The target was coactosin-like protein from Pterygota.

Target sequence: MSVETVEGTEYDQIVLNGPKKVAMATSLDADAIREAYADVRSDTSETQWAVFKFDGQRIVCFAKGDEFDKFKEHFGENERAFGYIRVQTGDEMSKRQKFLFVTWVGPSVSVIQRAKMSTDKSMIKDIIKNFAVELQLEALSECDLSYFKEALNKAGGANYGTGVRDL

Starting nanobody, numbered sequentially along the chain: EVQLVESGGGLVKPGGSLRLSCAASGFIFFFYRMAWFRQAPGKEREFVSKISYLGRTYYADSVKGRFTISRDNAKNSLYLQMNSLRAEDTAVYYCARVNVNSDIEDAIWGQGTLVTVSS

Co-folded model of the target and the binder:
């Protein structure tokens, strides 16, 4: 409480119609995100990845494609982004398709937006539910196909199905 | 609201050419696969051609080499160049937005444009 028994009698709890602002809530372009998710998961689709970004307070599908170099171009210094990407793992006799969920918060992103990323991430994960591993990328050098395959192998999905075991 | 509006149909003699257009609105065009289907009287709607958002093209065997699908993402437009037309190409041609899981079940359709090929 203490609230600041604030001098000048200004007290947020008692100003019902005052200048108090409610923080803008994050929303989703849910239909586009669902379509991109299904697209990446389809075994007959050309799509290997999708990238989602913030358009104001709204998470939208920003890009999708099949070339890894194009995927990593989306993780800019001033941006928050999510990625969903199909990666082939295993050897010639036991090849498997695995899916990663990637989060990116660029080094120049504001403290407030950085702090919101955990909450905003949970919203998109209500649509993008199936993945073997979640990775939080801290540097572009980690956006690397060999690193992704290593993370998938550590999760042990090849031996026990698609579940994540050791996050 | 999603809308697809076809144009360019008409009457043409065998061996002739037509170019169909489809203007799209109400969705982010460059994210979606687009297709042409056709329906002759008394027959089921049949696949003609499809183009992916990456520009990969697919054709029914009956039209390969004669028809060319294309898209202009800047103009939100889909095209079908039809050459060497035959009487069996007579049909209502439909522009469609198709999704990865189904060519027909979840498709969004235009109203269609009539192509008549007769001597």
């Amino acid at each position: 409480m203490s609230v600041e028994t604030v001098e000048g009698t200004e007290y947020d709890q008692i100003v019902l119609n005052g200048p108090k602002k409610v923080a803008m809530a994050t929303s989703l372009d849910a239909d586009a995100i669902r379509e991109a998710y299904a697209d990446v998961r389809s075994d007959t689709s050309e799509t290997q990845w999708a990238v989602f970004k913030f358009d104001g307070q709204r998470i939208v599908c920003f890009a999708k494609g099949d070339e890894f170099d194009k995927f990593k171009e989306h993780f800019g210094e001033n941006e928050r982004a999510f990625g969903y990407i199909r990666v082939q793992t295993g050897d010639e006799m036991s090849k498997r398709q695995k899916f990663l969920f990637v989060t990116w918060v660029g080094p120049s992103v504001s403290v407030i937006q950085r702090a919101k990323m955990s909450t905003d991430k949970s919203m998109i994960k209500d649509i993008i539910k199936n993945f073997a591993v979640e990775l939080q990328l801290e540097a572009l050098s980690e956006c690397d196909l060999s690193y992704f395959k290593e993370a998938l192998n550590k999760a042990g999905g090849a031996n026990y199905g698609t579940g994540v075991r050791d996050l | 609201e999603v809308q697809l509006v076809e144009s360019g149909g008409g009457l043409v003699k065998p061996g002739g050419s037509l170019r169909l257009s489809c203007a799209a609105s109400g969705f982010i065009f460059f994210f979606y696969r687009m297709a042409w289907f056709r329906q002759a009287p008394g027959k089921e709607r049949e696949f003609v051609s499809k183009i992916s958002y990456l520009g990969r093209t697919y054709y029914a065997d009956s039209v390969k080499g004669r028809f060319t699908i294309s898209r202009d993402n800047a103009k939100n437009s889909l095209y079908l160049q039809m050459n060497s037309l035959r009487a069996e190409d007579t049909a209502v041609y439909y522009c469609a937005r198709v999704n990865v899981n189904s060519d027909i079940e979840d498709a969004i359709w235009g109203q269609g444009t009539l192509v008549t090929v007769s001597s």

All structures and binding outcomes here were computed, not measured.

## Candidate 1: positions 56 and 100

The first candidate put asparagine in place of Arg56 in the binder's CDR2 loop and arginine in place of Val100 in CDR3. Its parent, the starting design, had no reliably modelled pose, so the old contacts were unknown. Predicted affinity was lower, and the parent stayed. The candidate's pose was also uncertain, leaving the result unexplained.

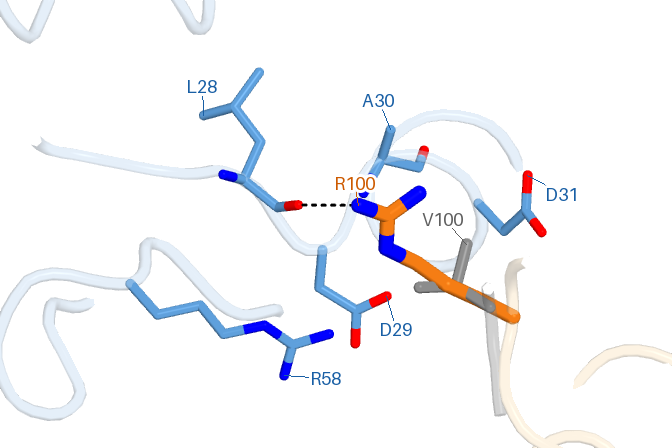
Arginine (new, orange) in place of Val100 (old, gray), with target residues Leu28 to Asp31 and Arg58 (blue) and the old binder laid onto the new pose. Each close-up shows one of several predicted models, with close polar atoms joined by dashes; some don't hold up in repeat predictions, and the text doesn't count them.

## Candidate 2: positions 31 and 53

Next came valine in place of Phe31 in CDR1 and histidine in place of Tyr53 in CDR2, again without known prior contacts. The predicted effect was strongly positive, and this became the parent.

A defined interface emerged. Val31 nestled against the target's Ala32, Glu35 and Cys61 and made a backbone hydrogen bond to target Lys64, which His53 also touched. The compact valine may have let CDR1 sit closer, though either substitution could have contributed.

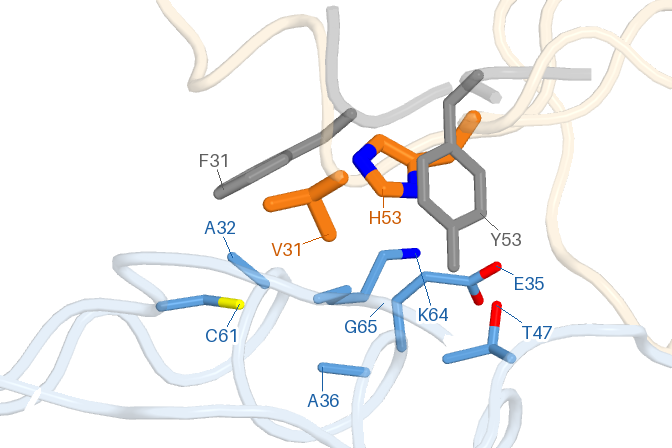
Valine in place of Phe31 and histidine in place of Tyr53, with target Ala32, Glu35, Cys61 and Lys64.

## Candidate 3: position 52

Ser52 in CDR2 hydrogen-bonded to target Glu46. With threonine in its place, predicted affinity was essentially unchanged, so serine stayed. Threonine made the same bond, and its extra methyl group apparently added little.

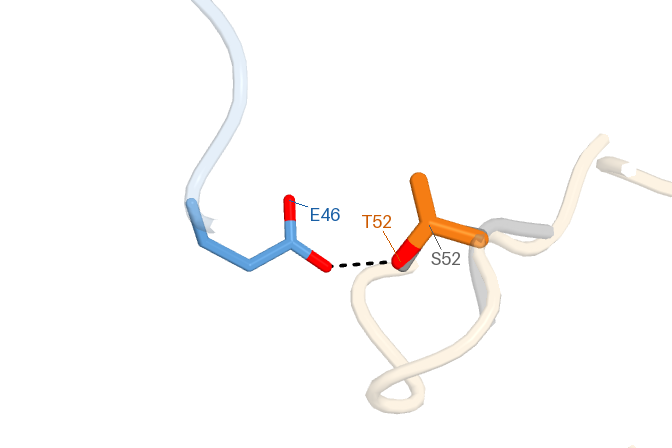
Threonine in place of Ser52, with target Glu46.

## Candidate 4: positions 54 and 99

Histidine went in place of both Leu54, which lay against target Glu46 and Asp66, and Asn99, a CDR3 residue that touched and hydrogen-bonded to target Glu35. Predicted affinity was much lower, and neither was kept.

His54 contacted the target's Glu46, Thr47 and Gly65, while neighboring His53 also reached Thr47. His99 kept the hydrogen bond but lost the close packing. The rings may have fitted less well than the original side chains, but their effects could not be separated.

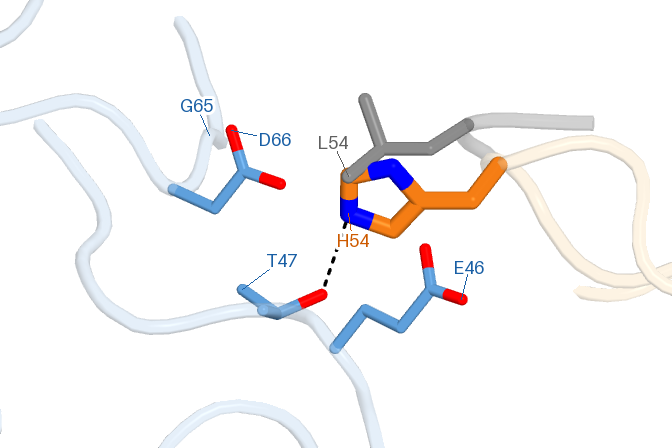
Histidine in place of Leu54, with target Glu46, Thr47, Gly65 and Asp66.

## Candidate 5: position 54

Here the only substitution was phenylalanine in place of Leu54, beside target Glu46 and Asp66. The predicted effect was negative, so leucine remained. Phenylalanine retained both contacts and added target Thr47 and Gly65. Touching more residues need not mean fitting better, and these target loops may have suited a branched side chain more than a flat ring.

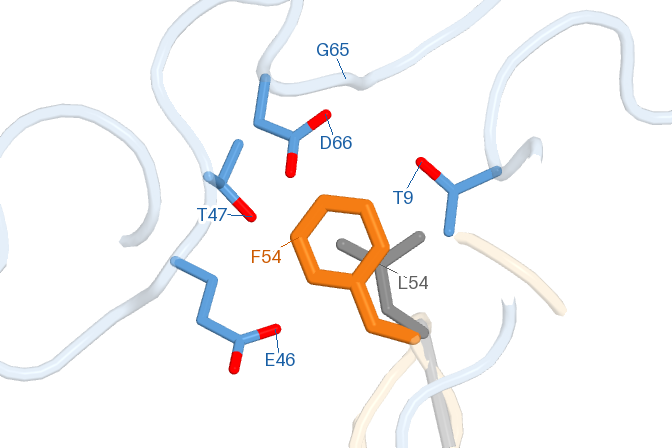
Phenylalanine in place of Leu54, with target Glu46, Thr47, Gly65 and Asp66 and the old binder laid onto the new pose.

## Candidate 6: position 53

This candidate had aspartate in place of His53, which rested on target Lys64. Predicted affinity came out lower, and histidine stayed. Aspartate kept the contact and formed a salt bridge with the lysine, but it also sat near the target's Asp39 and Glu46. Repulsion among the negative charges probably outweighed the new attraction.

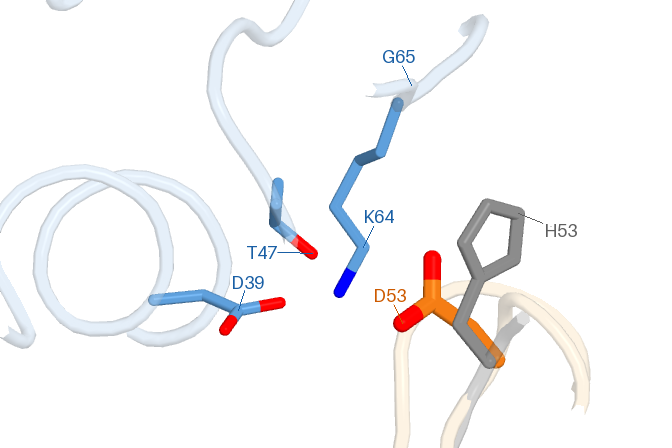
Aspartate in place of His53, with target Asp39, Thr47, Lys64 and Gly65.

## Candidate 7: position 31

The binder's Val31 touched target Ala32, Glu35 and Cys61, with a backbone hydrogen bond to Lys64. Tyrosine in its place had a strongly negative predicted effect and was dropped. The binder could no longer be placed reliably, as had been true with phenylalanine here, suggesting that the site was too tight for a large aromatic ring.

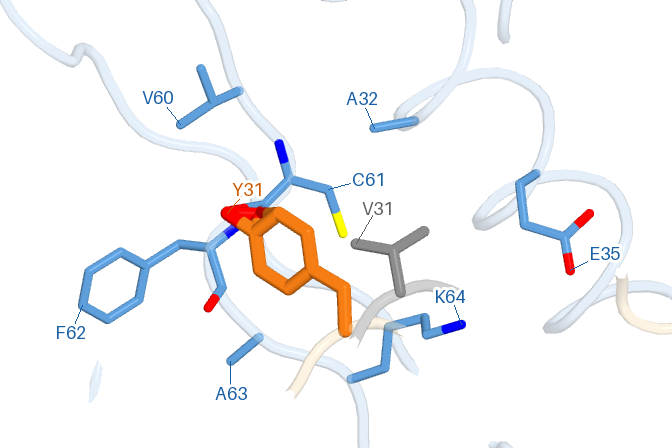
Tyrosine in place of Val31, with target Ala32, Glu35, Cys61 and Lys64.

## Candidate 8: positions 33 and 101

Isoleucine in place of Arg33 in CDR1 came with tyrosine in place of Asn101 in CDR3. The arginine had only grazed target Asp39, Ser45 and Glu46, and the asparagine had brushed target Ala38. Predicted affinity was far lower, and the parent stood.

No dependable pose remained, and the faint original contacts explained little. Losing a positive charge near acidic target residues was one possible cause.

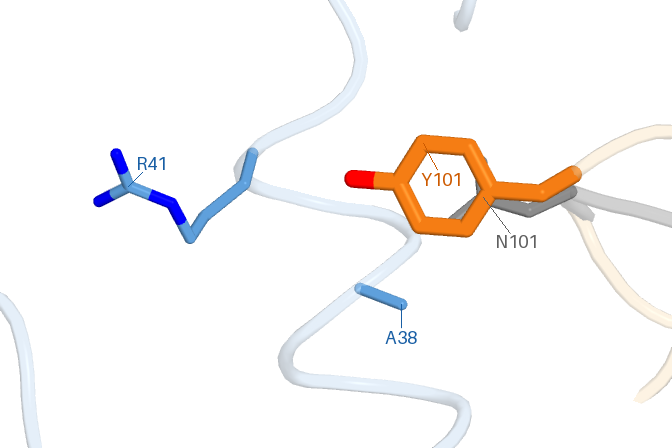
Tyrosine in place of Asn101, with target Ala38 and Arg41.

## Candidate 9: positions 28 and 52

This candidate put proline in place of Ile28, a CDR1 residue lying against target Val60, and arginine in place of Ser52, the hydrogen-bond partner of target Glu46. The predicted effect was positive, and both entered the parent.

Pro28 rested on target Ala32. Arg52 formed a salt bridge with Glu46 and hydrogen-bonded to the backbone of target Thr44. Arginine's reach may have helped, as may proline's stiffening of CDR1, but neither was tested alone.

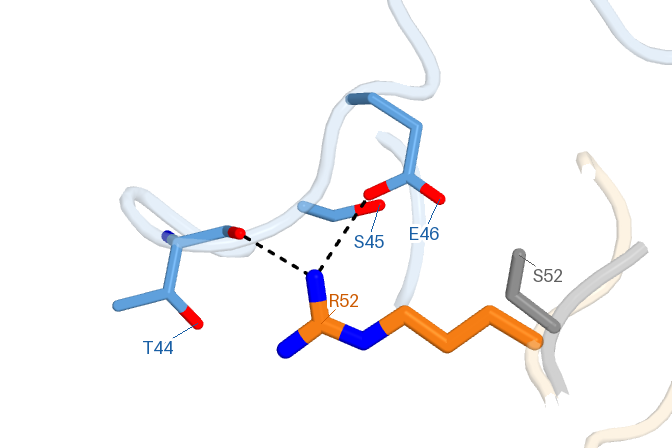
Arginine in place of Ser52, with target Thr44, Ser45 and Glu46.

## Candidate 10: position 52

Tyrosine then went in place of Arg52, which had bonded to target Thr44 and Glu46. Predicted affinity was higher, making this the new parent.

Tyr52 gave up both bonds and leaned on target Ser45. Elsewhere, the binder's Phe30 gained contact with target Lys64, its Arg33 hydrogen-bonded to target Ser42, and its Arg56 bonded to the backbone of target Thr44. The ring seemed to seat both CDR1 and CDR2 better, more than repaying the lost salt bridge.

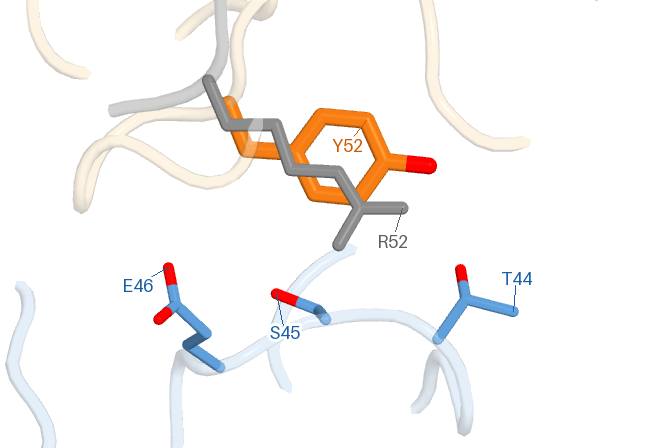
Tyrosine in place of Arg52, with target Thr44, Ser45 and Glu46.

## Candidate 11: positions 56 and 99

Methionine in place of Arg56 was paired with phenylalanine in place of Asn99. Besides bonding to target Thr44, Arg56 had lain along target Glu46 and made a backbone hydrogen bond to it. Asn99 had touched and hydrogen-bonded to target Glu35. The predicted effect was strongly negative, and both substitutions were discarded.

Met56 merely skimmed the target loop, and Phe99 touched Glu35 without a hydrogen bond. Although His53 gained a bond to the backbone of target Lys64, Phe30 lost contact with that lysine and Arg33 lost its bond to target Ser42. This polar surface probably needed hydrogen-bond donors at one or both positions.

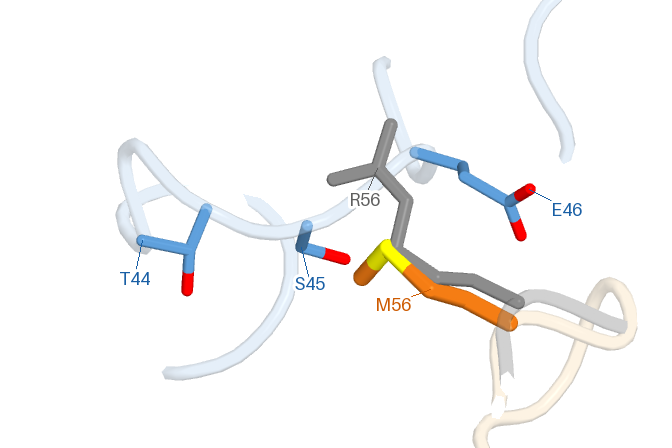
Methionine in place of Arg56, with target Thr44, Ser45 and Glu46.

## Candidate 12: positions 30 and 58

The binder's Phe30 covered the target strand from Cys61 to Lys64, while Tyr58 in CDR2 just reached target Thr44. With serine in place of Phe30 and aspartate in place of Tyr58, predicted affinity was much lower, and the parent was retained.

The pose became uncertain. Serine likely could not replace the ring's broad packing, and aspartate may have been unwelcome near an acidic loop.

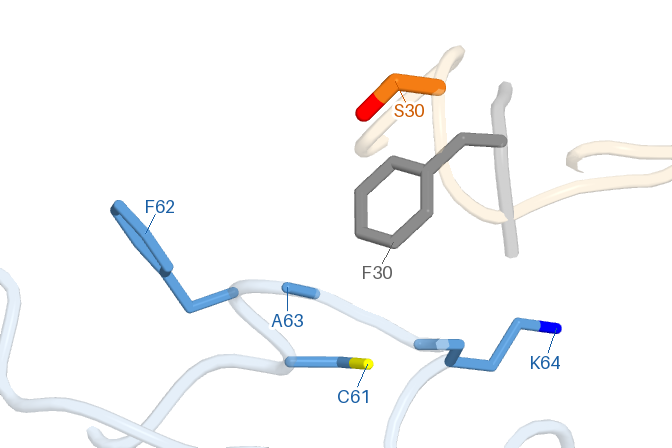
Serine in place of Phe30, with target Cys61, Phe62, Ala63 and Lys64.

## Candidate 13: position 26

Histidine went in place of Gly26, a CDR1 residue in marginal contact with target Met1 and Val3. The predicted effect was roughly neutral, and glycine stayed. Histidine found no consistent partner, as might be expected at the rim of the interface.

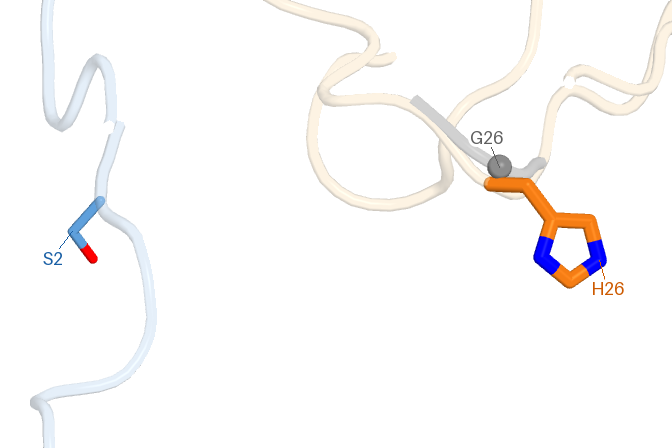
Histidine in place of Gly26, with target Ser2.

## Candidate 14: positions 28 and 33

This candidate carried leucine in place of Pro28 and lysine in place of Arg33. In the current parent, Pro28 only brushed target Met1, Asp29 and Ala32, whereas Arg33 made a salt bridge with target Asp39 and a hydrogen bond to Ser42. Predicted affinity was far lower, so neither was adopted.

Leu28 made only glancing contacts, Lys33 had no stable partner, and the binder's Tyr32 lost its hydrogen bond to the backbone of target Ala32. Charge alone may not have replaced arginine's longer, forked side chain, though leucine could also have disturbed the loop.

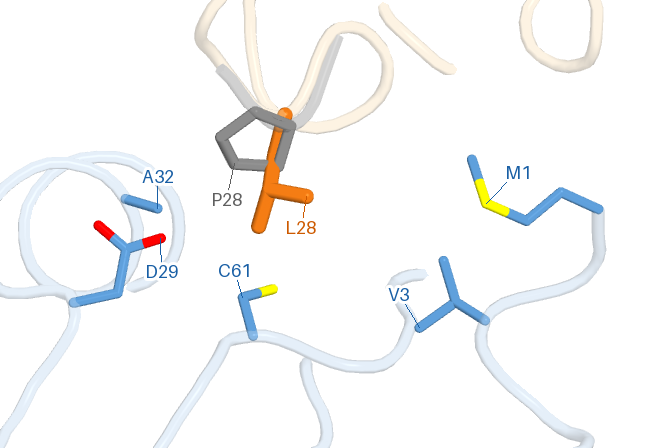
Leucine in place of Pro28, with target Met1, Asp29, Ala32 and Cys61.

## Candidate 15: positions 28 and 33

Tryptophan went in place of the lightly engaged Pro28, and histidine in place of Arg33, the partner of target Asp39 and Ser42. The predicted effect was strongly negative, leaving the parent unchanged.

Trp28 scarcely reached target Asp29 and Val60. His33 hydrogen-bonded to Asp39 but lacked the salt bridge and the Ser42 bond, and Phe30 lost contact with target Lys64. Weaker polar anchoring, a looser CDR1 or both could have been responsible.

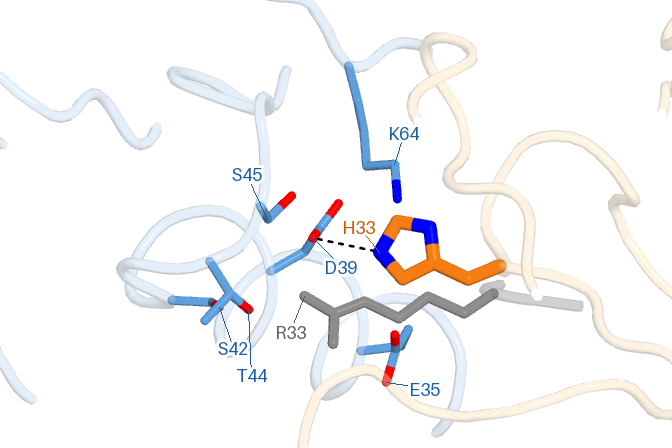
Histidine in place of Arg33, with target Glu35, Asp39, Ser42 and Lys64.

## What the predictions favored

Candidate 10 was the best of the series, with far higher predicted affinity than the start. It carried proline in place of Ile28, valine in place of Phe31, tyrosine in place of Ser52 and histidine in place of Tyr53.

Its sequence: EVQLVESGGGLVKPGGSLRLSCAASGFPFFVYRMAWFRQAPGKEREFVSKIYHLGRTYYADSVKGRFTISRDNAKNSLYLQMNSLRAEDTAVYYCARVNVNSDIEDAIWGQGTLVTVSS

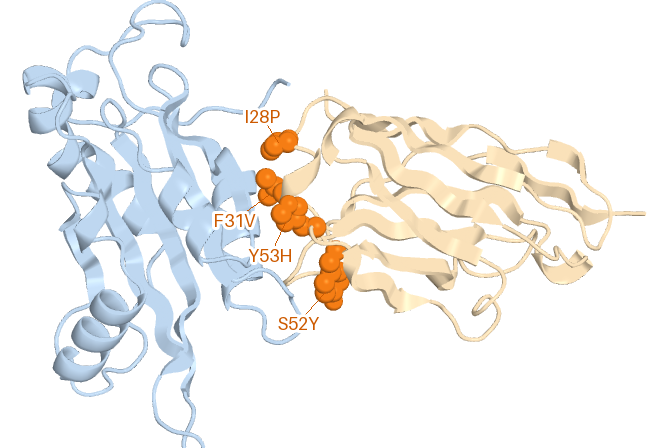
The final complex, with the target pale blue, the binder pale orange and side chains that differ from the start as orange spheres.

In CDR1, the predictions favored a broad hydrophobic Phe30 across the target's Cys61 to Lys64 strand and a compact Val31 between that strand and the helix. Tyr32 bonded to the helix, and Arg33 engaged target Asp39 and Ser42.

In CDR2, they favored an aromatic Tyr52 against target Ser45, His53 against target Lys64, and a branched Leu54 by target Glu46 and Asp66. Arg56 supplied hydrogen bonds to the target's Thr44 to Glu46 loop. In CDR3, Asn99 and the Val100 backbone bonded to target Glu35, with the valine resting on target Ala38 and Asp39.

The clearest things to avoid were a bulky aromatic at binder position 31, a negative charge at 53 and a ring at 54. Paired substitutions also argued, less directly, against shrinking Phe30, replacing Arg33, or making positions 56 and 99 hydrophobic.